# Designing a minibinder for a YCII-related protein

The target is a YCII-related domain-containing protein from Flaviaesturariibacter.

Target sequence: MFLINLTYRVAPDEVDRHLDAHRVFLERGYADGHFICSGPKAPRTGGIILARGDYDSIMRLIAEDPFYVHSVAEYHLQEFQPTMWAKGFDLTPGPSPGGEG

Starting binder sequence: SELREAYLEAAEVLSRGGSVEEILRILKRLYRILKKEGDEEQAEAVYKVYKALKSGASADELQRILEENEDKLSRVIATMIRGFIRLYREKQ

A model of the two together, with the target as the first chain:
Amino acid sequence: MFLINLTYRVAPDEVDRHLDAHRVFLERGYADGHFICSGPKAPRTGGIILARGDYDSIMRLIAEDPFYVHSVAEYHLQEFQPTMWAKGFDLTPGPSPGGEG
Amino acid sequence: SELREAYLEAAEVLSRGGSVEEILRILKRLYRILKKEGDEEQAEAVYKVYKALKSGASADELQRILEENEDKLSRVIATMIRGFIRLYREKQ
């Protein structure tokens, strides 16, 4: 699995300009089964995407992210192997209202 | 897949602030793909948005059509159409 850590490089109004396109990217990632959950950091300095897949598949997805294409965010990928999880963790419905990641 | 290619094109148009003609082309392409796949209900919902936009409907009218048909749309396509309506509203 991958934790995809985005850090914004641009002002909030520039982030918001690309946010609709970024949300289309996120929804596709959920529909493809790659994305498990995502959301803004607290404070809103970026976002986090929890994803499954191999490294090459995740890198191809990131290359299609409007936030990557337009240099809105820097990306850090941390691979990890989950060995423990909460019961019913993946029962959360799809994207929350105002999805961001 | 053909749907994935259409989603990528939509994200490009949204990021760039593309034209109404580009939005119309993507909506028509989605309609054709969904019809070909036998997804008649979603295809019809997409077509209602396409036809209204082609006929010069307001952004508010498009929003009402989206809301009336949102239960028939996948989250990807509903999100895409919502983005197109915001882009169109900015051009008015």
């Amino acid at each position: 699995m991958f934790l995809i850590n985005l850090t914004y490089r641009v002002a909030p109004d520039e982030v918001d300009r690309h946010l609709d396109a970024h949300r289309v990217f996120l929804e596709r990632g959920y529909a493809d089964g790659h994305f498990i959950c995502s959301g803004p950091k607290a404070p809103r300095t970026g976002g986090i995407i929890l994803a499954r897949g191999d490294y090459d598949s995740i890198m191809r997805l990131i290359a299609e992210d409007p936030f990557y294409v337009h240099s809105v965010a820097e990306y850090h990928l941390q691979e990890f192997q989950p060995t423990m999880w909460a019961k019913g963790f993946d029962l959360t419905p799809g994207p929350s209202p105002g999805g961001e990641g | 897949s053909e749907l994935r290619e259409a989603y990528l094109e939509a994200a490009e148009v949204l990021s760039r602030g593309g034209s109404v003609e580009e939005i119309l082309r993507i909506l028509k392409r989605l309609y054709r793909i969904l019809k070909k796949e036998g997804d008649e209900e979603q295809a019809e919902a997409v077509y209602k948005v396409y036809k209204a936009l082609k006929s010069g409907a307001s952004a508010d009218e498009l929003q009402r059509i989206l809301e009336e048909n949102e239960d028939k749309l996948s989250r990807v396509i509903a999100t895409m159409i919502r983005g197109f309506i915001r882009l169109y509203r900015e051009k008015q």

Every structure and binding effect described here is computed, not measured.

## Binder helices 1 and 3

What happens when the starting binder takes the swaps E12D/S55K? The predicted effect is strongly positive, and this design becomes the baseline. D12 shortens an acidic side chain in helix 1, and K55 adds a positive charge to helix 3. Neither position holds a steady target contact before or after, so contacts cannot explain the gain or assign it to either swap.

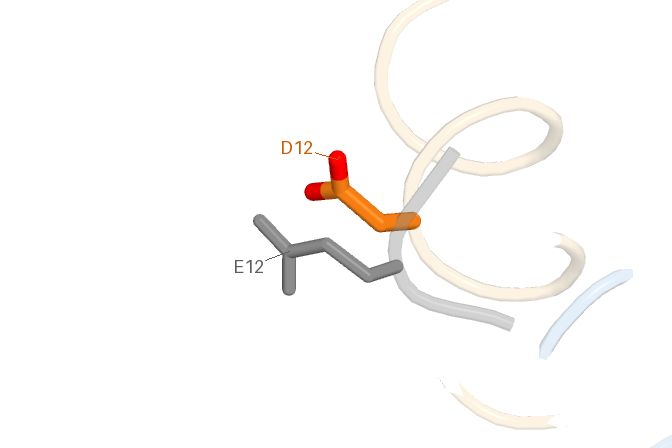
The binder's E12D swap has no target residue near enough to draw; close-ups show old side chains in gray, new ones in orange and target residues in blue. Dashes in these pictures mark polar contacts in a single prediction; a bond that most other predictions lack is treated as absent in the text.

## Around the target's D20, V24 and E27

How does L14Q/T79E fare? It is a far poorer predicted binder. In the baseline, binder L14 in helix 1 rests against target D20 and A21, while binder T79 in helix 5 meets target R23, V24 and E27. The new design has no reliable placement, but lost nonpolar packing or an acid near E27 could be responsible.

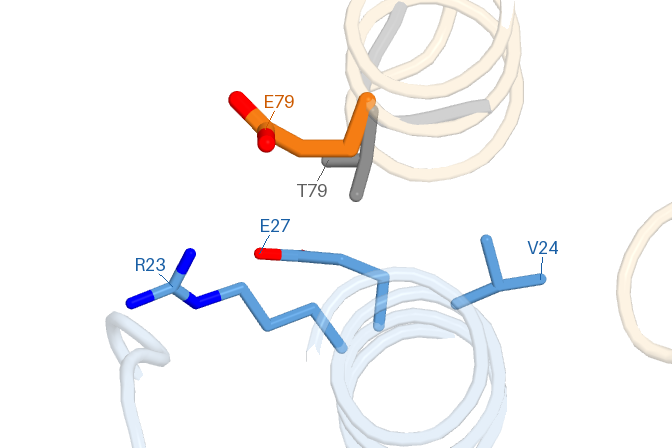
T79E is laid onto the earlier pose, beside target R23, V24 and E27.

What does G83A do? The modelled interaction gets much weaker. Binder G83, in helix 5, only grazes target D20, whereas alanine packs against it. Meanwhile, binder L14 loses D20 and binder T79 loses V24, suggesting that the added methyl shifts the fit in this baseline.

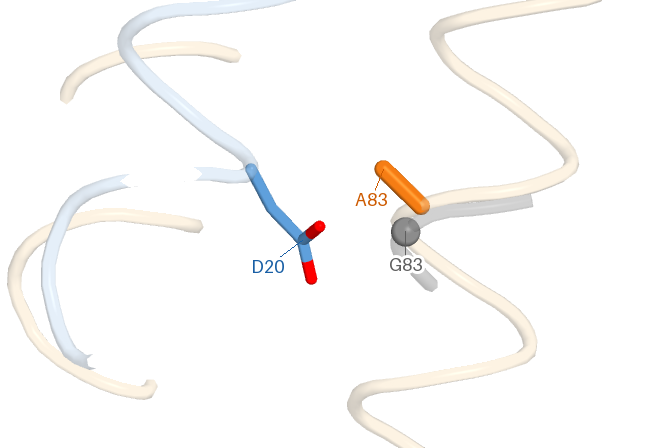
G83A is shown with target D20.

What about V76M/T79Y? The predicted effect is strongly negative. Binder V76 lies against target E27 and R28, one helical turn from T79. Both replacements are larger and may crowd the target's helix, though no dependable pose emerges to show this.

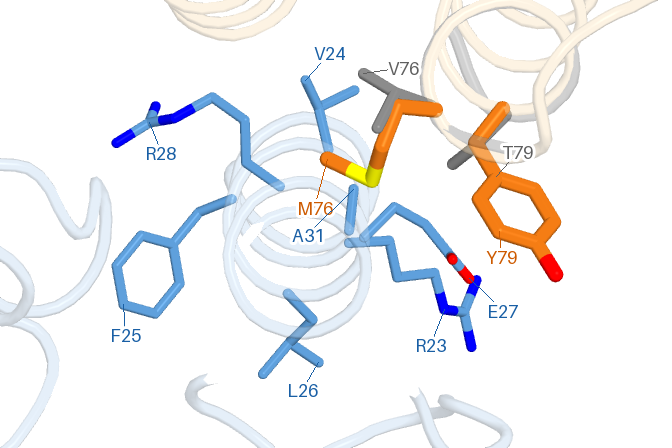
V76M/T79Y is laid onto the earlier pose, with target residues including V24, E27 and R28.

How does L14Y compare with the baseline? It is a much poorer predicted binder, with an uncertain position on the target. This lone swap suggests that the patch at target D20 and A21 suits leucine better than a rigid ring tipped with a hydroxyl.

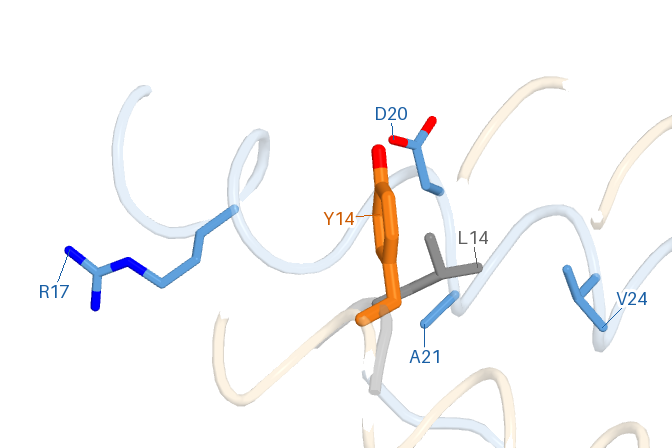
L14Y is laid onto the earlier pose, near target R17, D20, A21 and V24.

Where does S15Y/T79I lead? The modelled interaction weakens sharply, and no clear pose remains. The binder's small S15 sits against target H70, where tyrosine may not fit. Isoleucine keeps the branching of T79 but gives up its hydroxyl. Either swap could account for the loss.

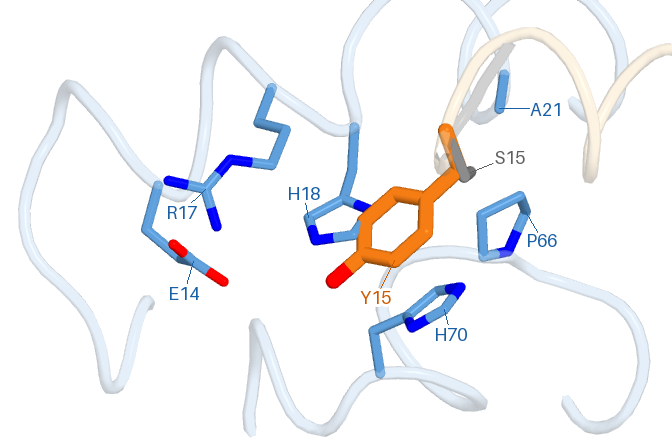
S15Y is laid onto the earlier pose, among target residues including H18, P66 and H70.

What is the effect of R75M? It makes a far poorer predicted binder. Binder R75, in helix 5, packs against target E27 and P97 and forms a salt bridge with E27. Methionine keeps a long side chain without the charge, and the placement becomes unreliable, which suggests that the charge pair matters.

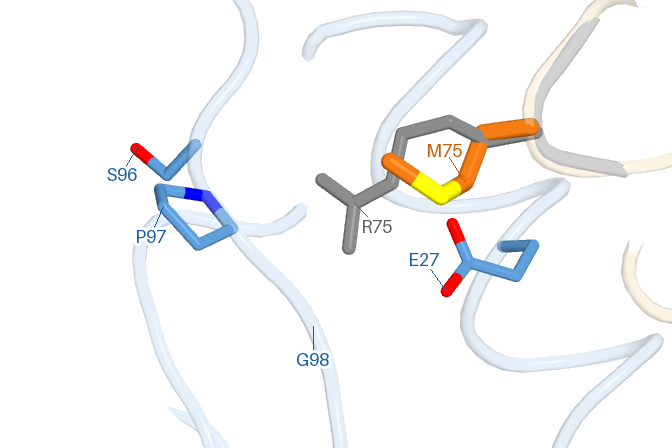
R75M is laid onto the earlier pose, with target E27, S96, P97 and G98.

What follows from T79F/R86V? The predicted effect is heavily negative, leaving no trustworthy pose. Binder R86, further along helix 5, forms a salt bridge with target D20 despite lying near the like-charged R23. Valine cannot keep that bridge, and phenylalanine adds bulk at position 79, so there are two plausible causes.

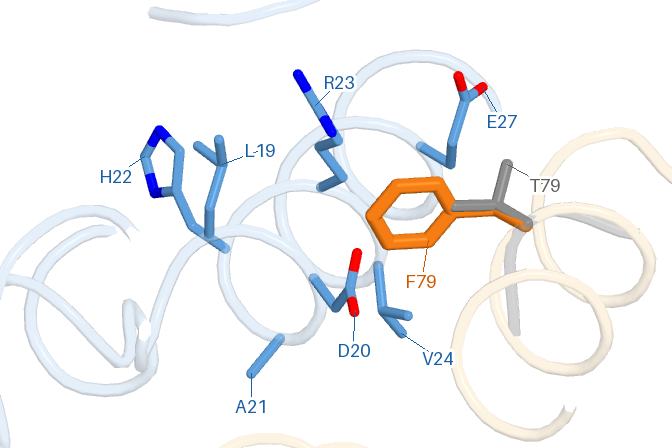
T79F is laid onto the earlier pose, with target residues including R23, V24 and E27.

How do the swaps Y7F/L14F turn out? The modelled interaction gets far weaker, and the pose is uncertain. Binder Y7 packs against target R28, and phenylalanine keeps its ring while dropping the hydroxyl. A ring at position 14 recalls L14Y, but Y7F cannot be cleared of a role.

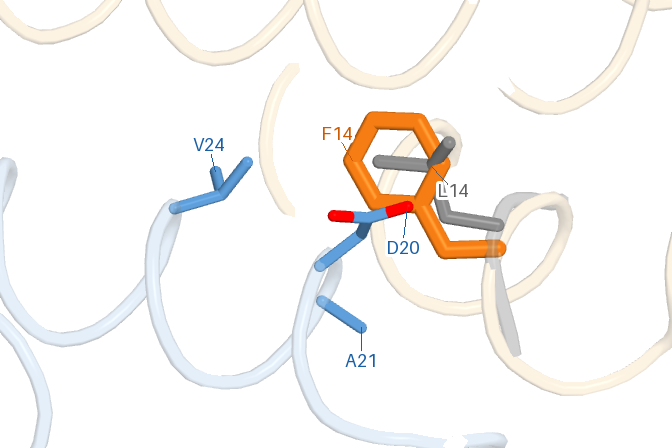
L14F is laid onto the earlier pose, beside target D20, A21 and V24.

What does R86W bring? The design is a much poorer predicted binder and cannot be placed reliably. Tryptophan offers a broad surface but no charge to pair with target D20. Any relief from repulsion by target R23 apparently does not make up for that.

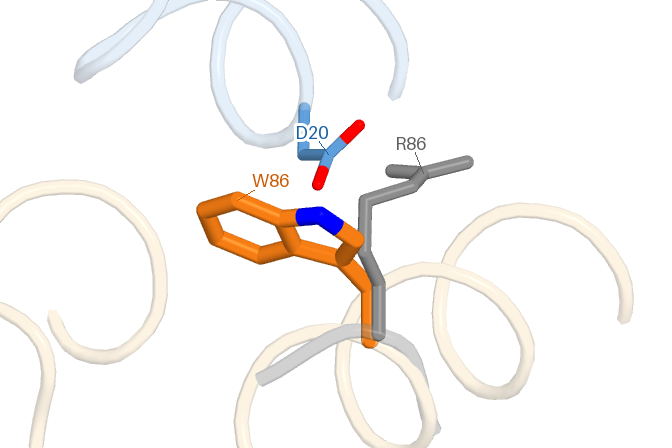
R86W is shown with target D20.

And M80L? The predicted effect is positive, so this design becomes the baseline. Binder M80, in helix 5, merely brushes target V24, while leucine packs against it. A branched, less flexible side chain plausibly fits this nonpolar spot better. Elsewhere, binder S15 gains a hydrogen bond to target H18, which may also contribute.

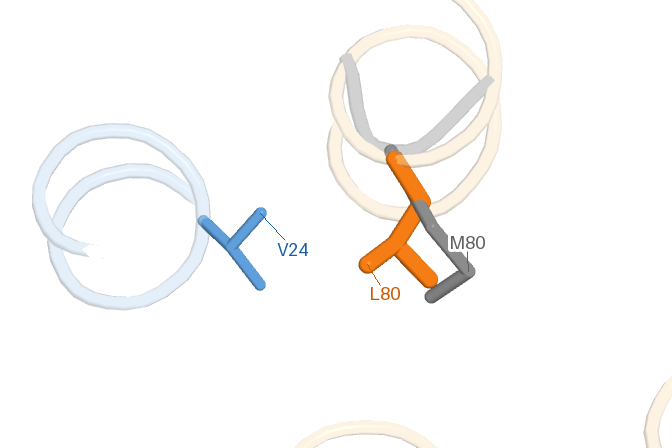
M80L is shown with target V24.

## Around the target's H18, R28 and E64

What does S15Y/R75N do to this baseline? The modelled interaction becomes much weaker, with no convincing pose. Tyrosine replaces the serine that bonds to target H18, and the short, neutral asparagine cannot reproduce the salt bridge to target E27. The result agrees with R75M, although these two swaps cannot be separated.

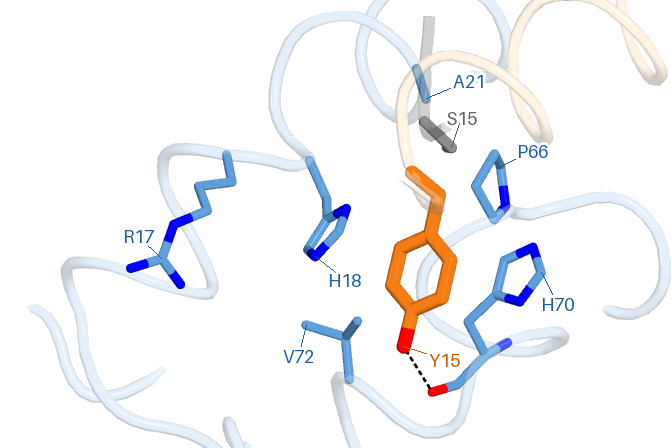
S15Y is shown with target residues including H18, P66 and H70.

How does L14R/S15T perform? It is a far poorer predicted binder, and its placement is unclear. Arginine could in principle pair with target D20, but it gives up leucine's compact nonpolar surface beside A21. Threonine keeps a hydroxyl, yet its extra methyl might disturb the bond to target H18.

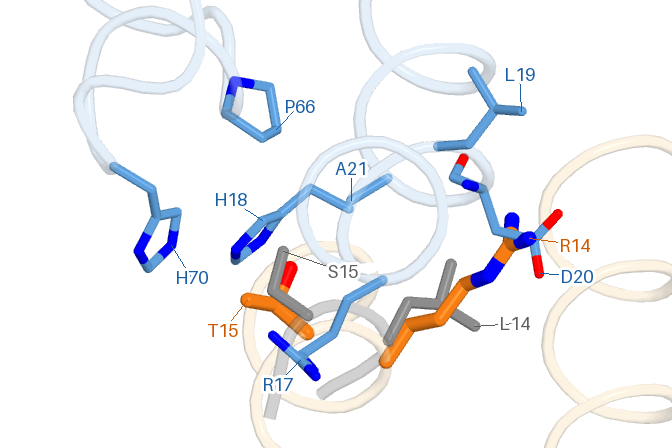
L14R/S15T is laid onto the earlier pose, with target residues including H18, D20, A21 and H70.

What happens with R4A? The predicted effect is strongly negative. Binder R4, early in helix 1, forms a salt bridge with target E64 while sitting near the like-charged R28. Alanine loses the bridge and makes only faint contact with R28, and binder L80 no longer packs against target V24. The bridge seems worth more than the repulsion costs.

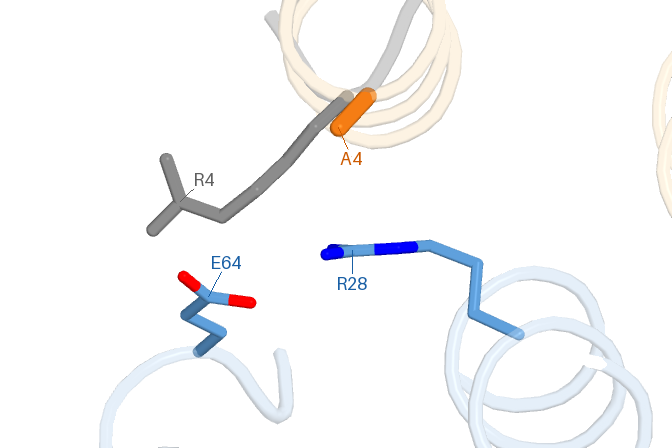
R4A is shown with target R28 and E64.

What comes of Y7Q/L14V? The modelled interaction weakens greatly and has no dependable pose. Glutamine removes the binder's ring beside target R28. Valine stays nonpolar but is shorter than leucine and less suited to a helix, so it may not reach target A21 as well. Neither explanation is tested alone.

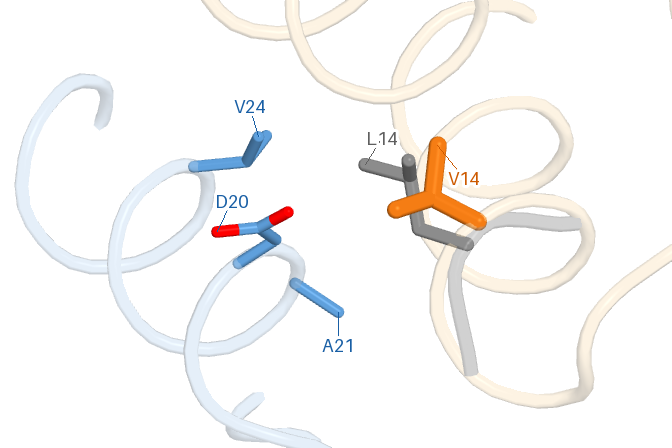
L14V is shown with target D20, A21 and V24.

## Binder helices 3 and 5

What is the result of V46I/G83A? The design is a better predicted binder and becomes the baseline. Position 46, in helix 3, has no steady target contact with either side chain. Binder A83 again packs against target D20, while binder A11 loses its contact with target A21.

G83A alone was strongly unfavorable in the earlier prediction, but both I46 and L80 now accompany it. Either might adjust the binder's helices to accommodate the methyl, and the contacts do not settle which.

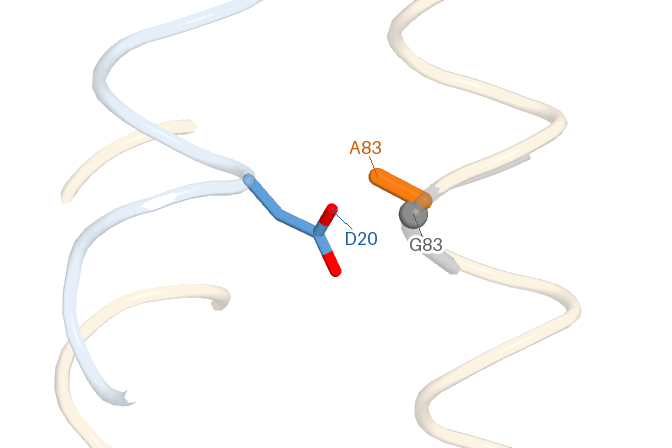
G83A is shown with target D20.

## What the target wants from a binder

The best design carries E12D/V46I/S55K/M80L/G83A. It is a far better predicted binder than the start, with a confidently modelled interface.

Final binder sequence: SELREAYLEAADVLSRGGSVEEILRILKRLYRILKKEGDEEQAEAIYKVYKALKKGASADELQRILEENEDKLSRVIATLIRAFIRLYREKQ

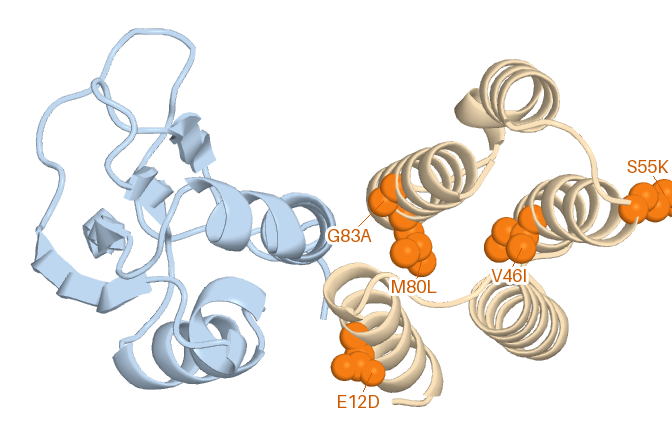
The whole final complex shows the target in pale blue, the binder in pale orange and the side chains that differ from the start as orange spheres.

The predictions favor arginines at binder positions 4, 75 and 86, paired with target E64, E27 and D20. Replacing any one alone with a neutral residue sharply weakens predicted binding, even where a positive target residue lies nearby.

Between these charges, they favor modestly sized side chains on the binder: L14 against target A21, L80 against V24, V76 against E27 and R28, and T79 against R23, V24 and E27. Binder S15 offers a small hydroxyl side chain to target H18 and packs against H70, while binder Y7 and L8 rest against target R28 and E64. The evidence for Y7, S15, V76 and T79 comes only from paired swaps, and L8 is untested.

The predictions argue against rings at binder positions 14, 15 and 79, most directly at 14. They favor A83 only in the design that also has I46 and L80, and they favor keeping D12 and K55 together, although neither has a steady target contact.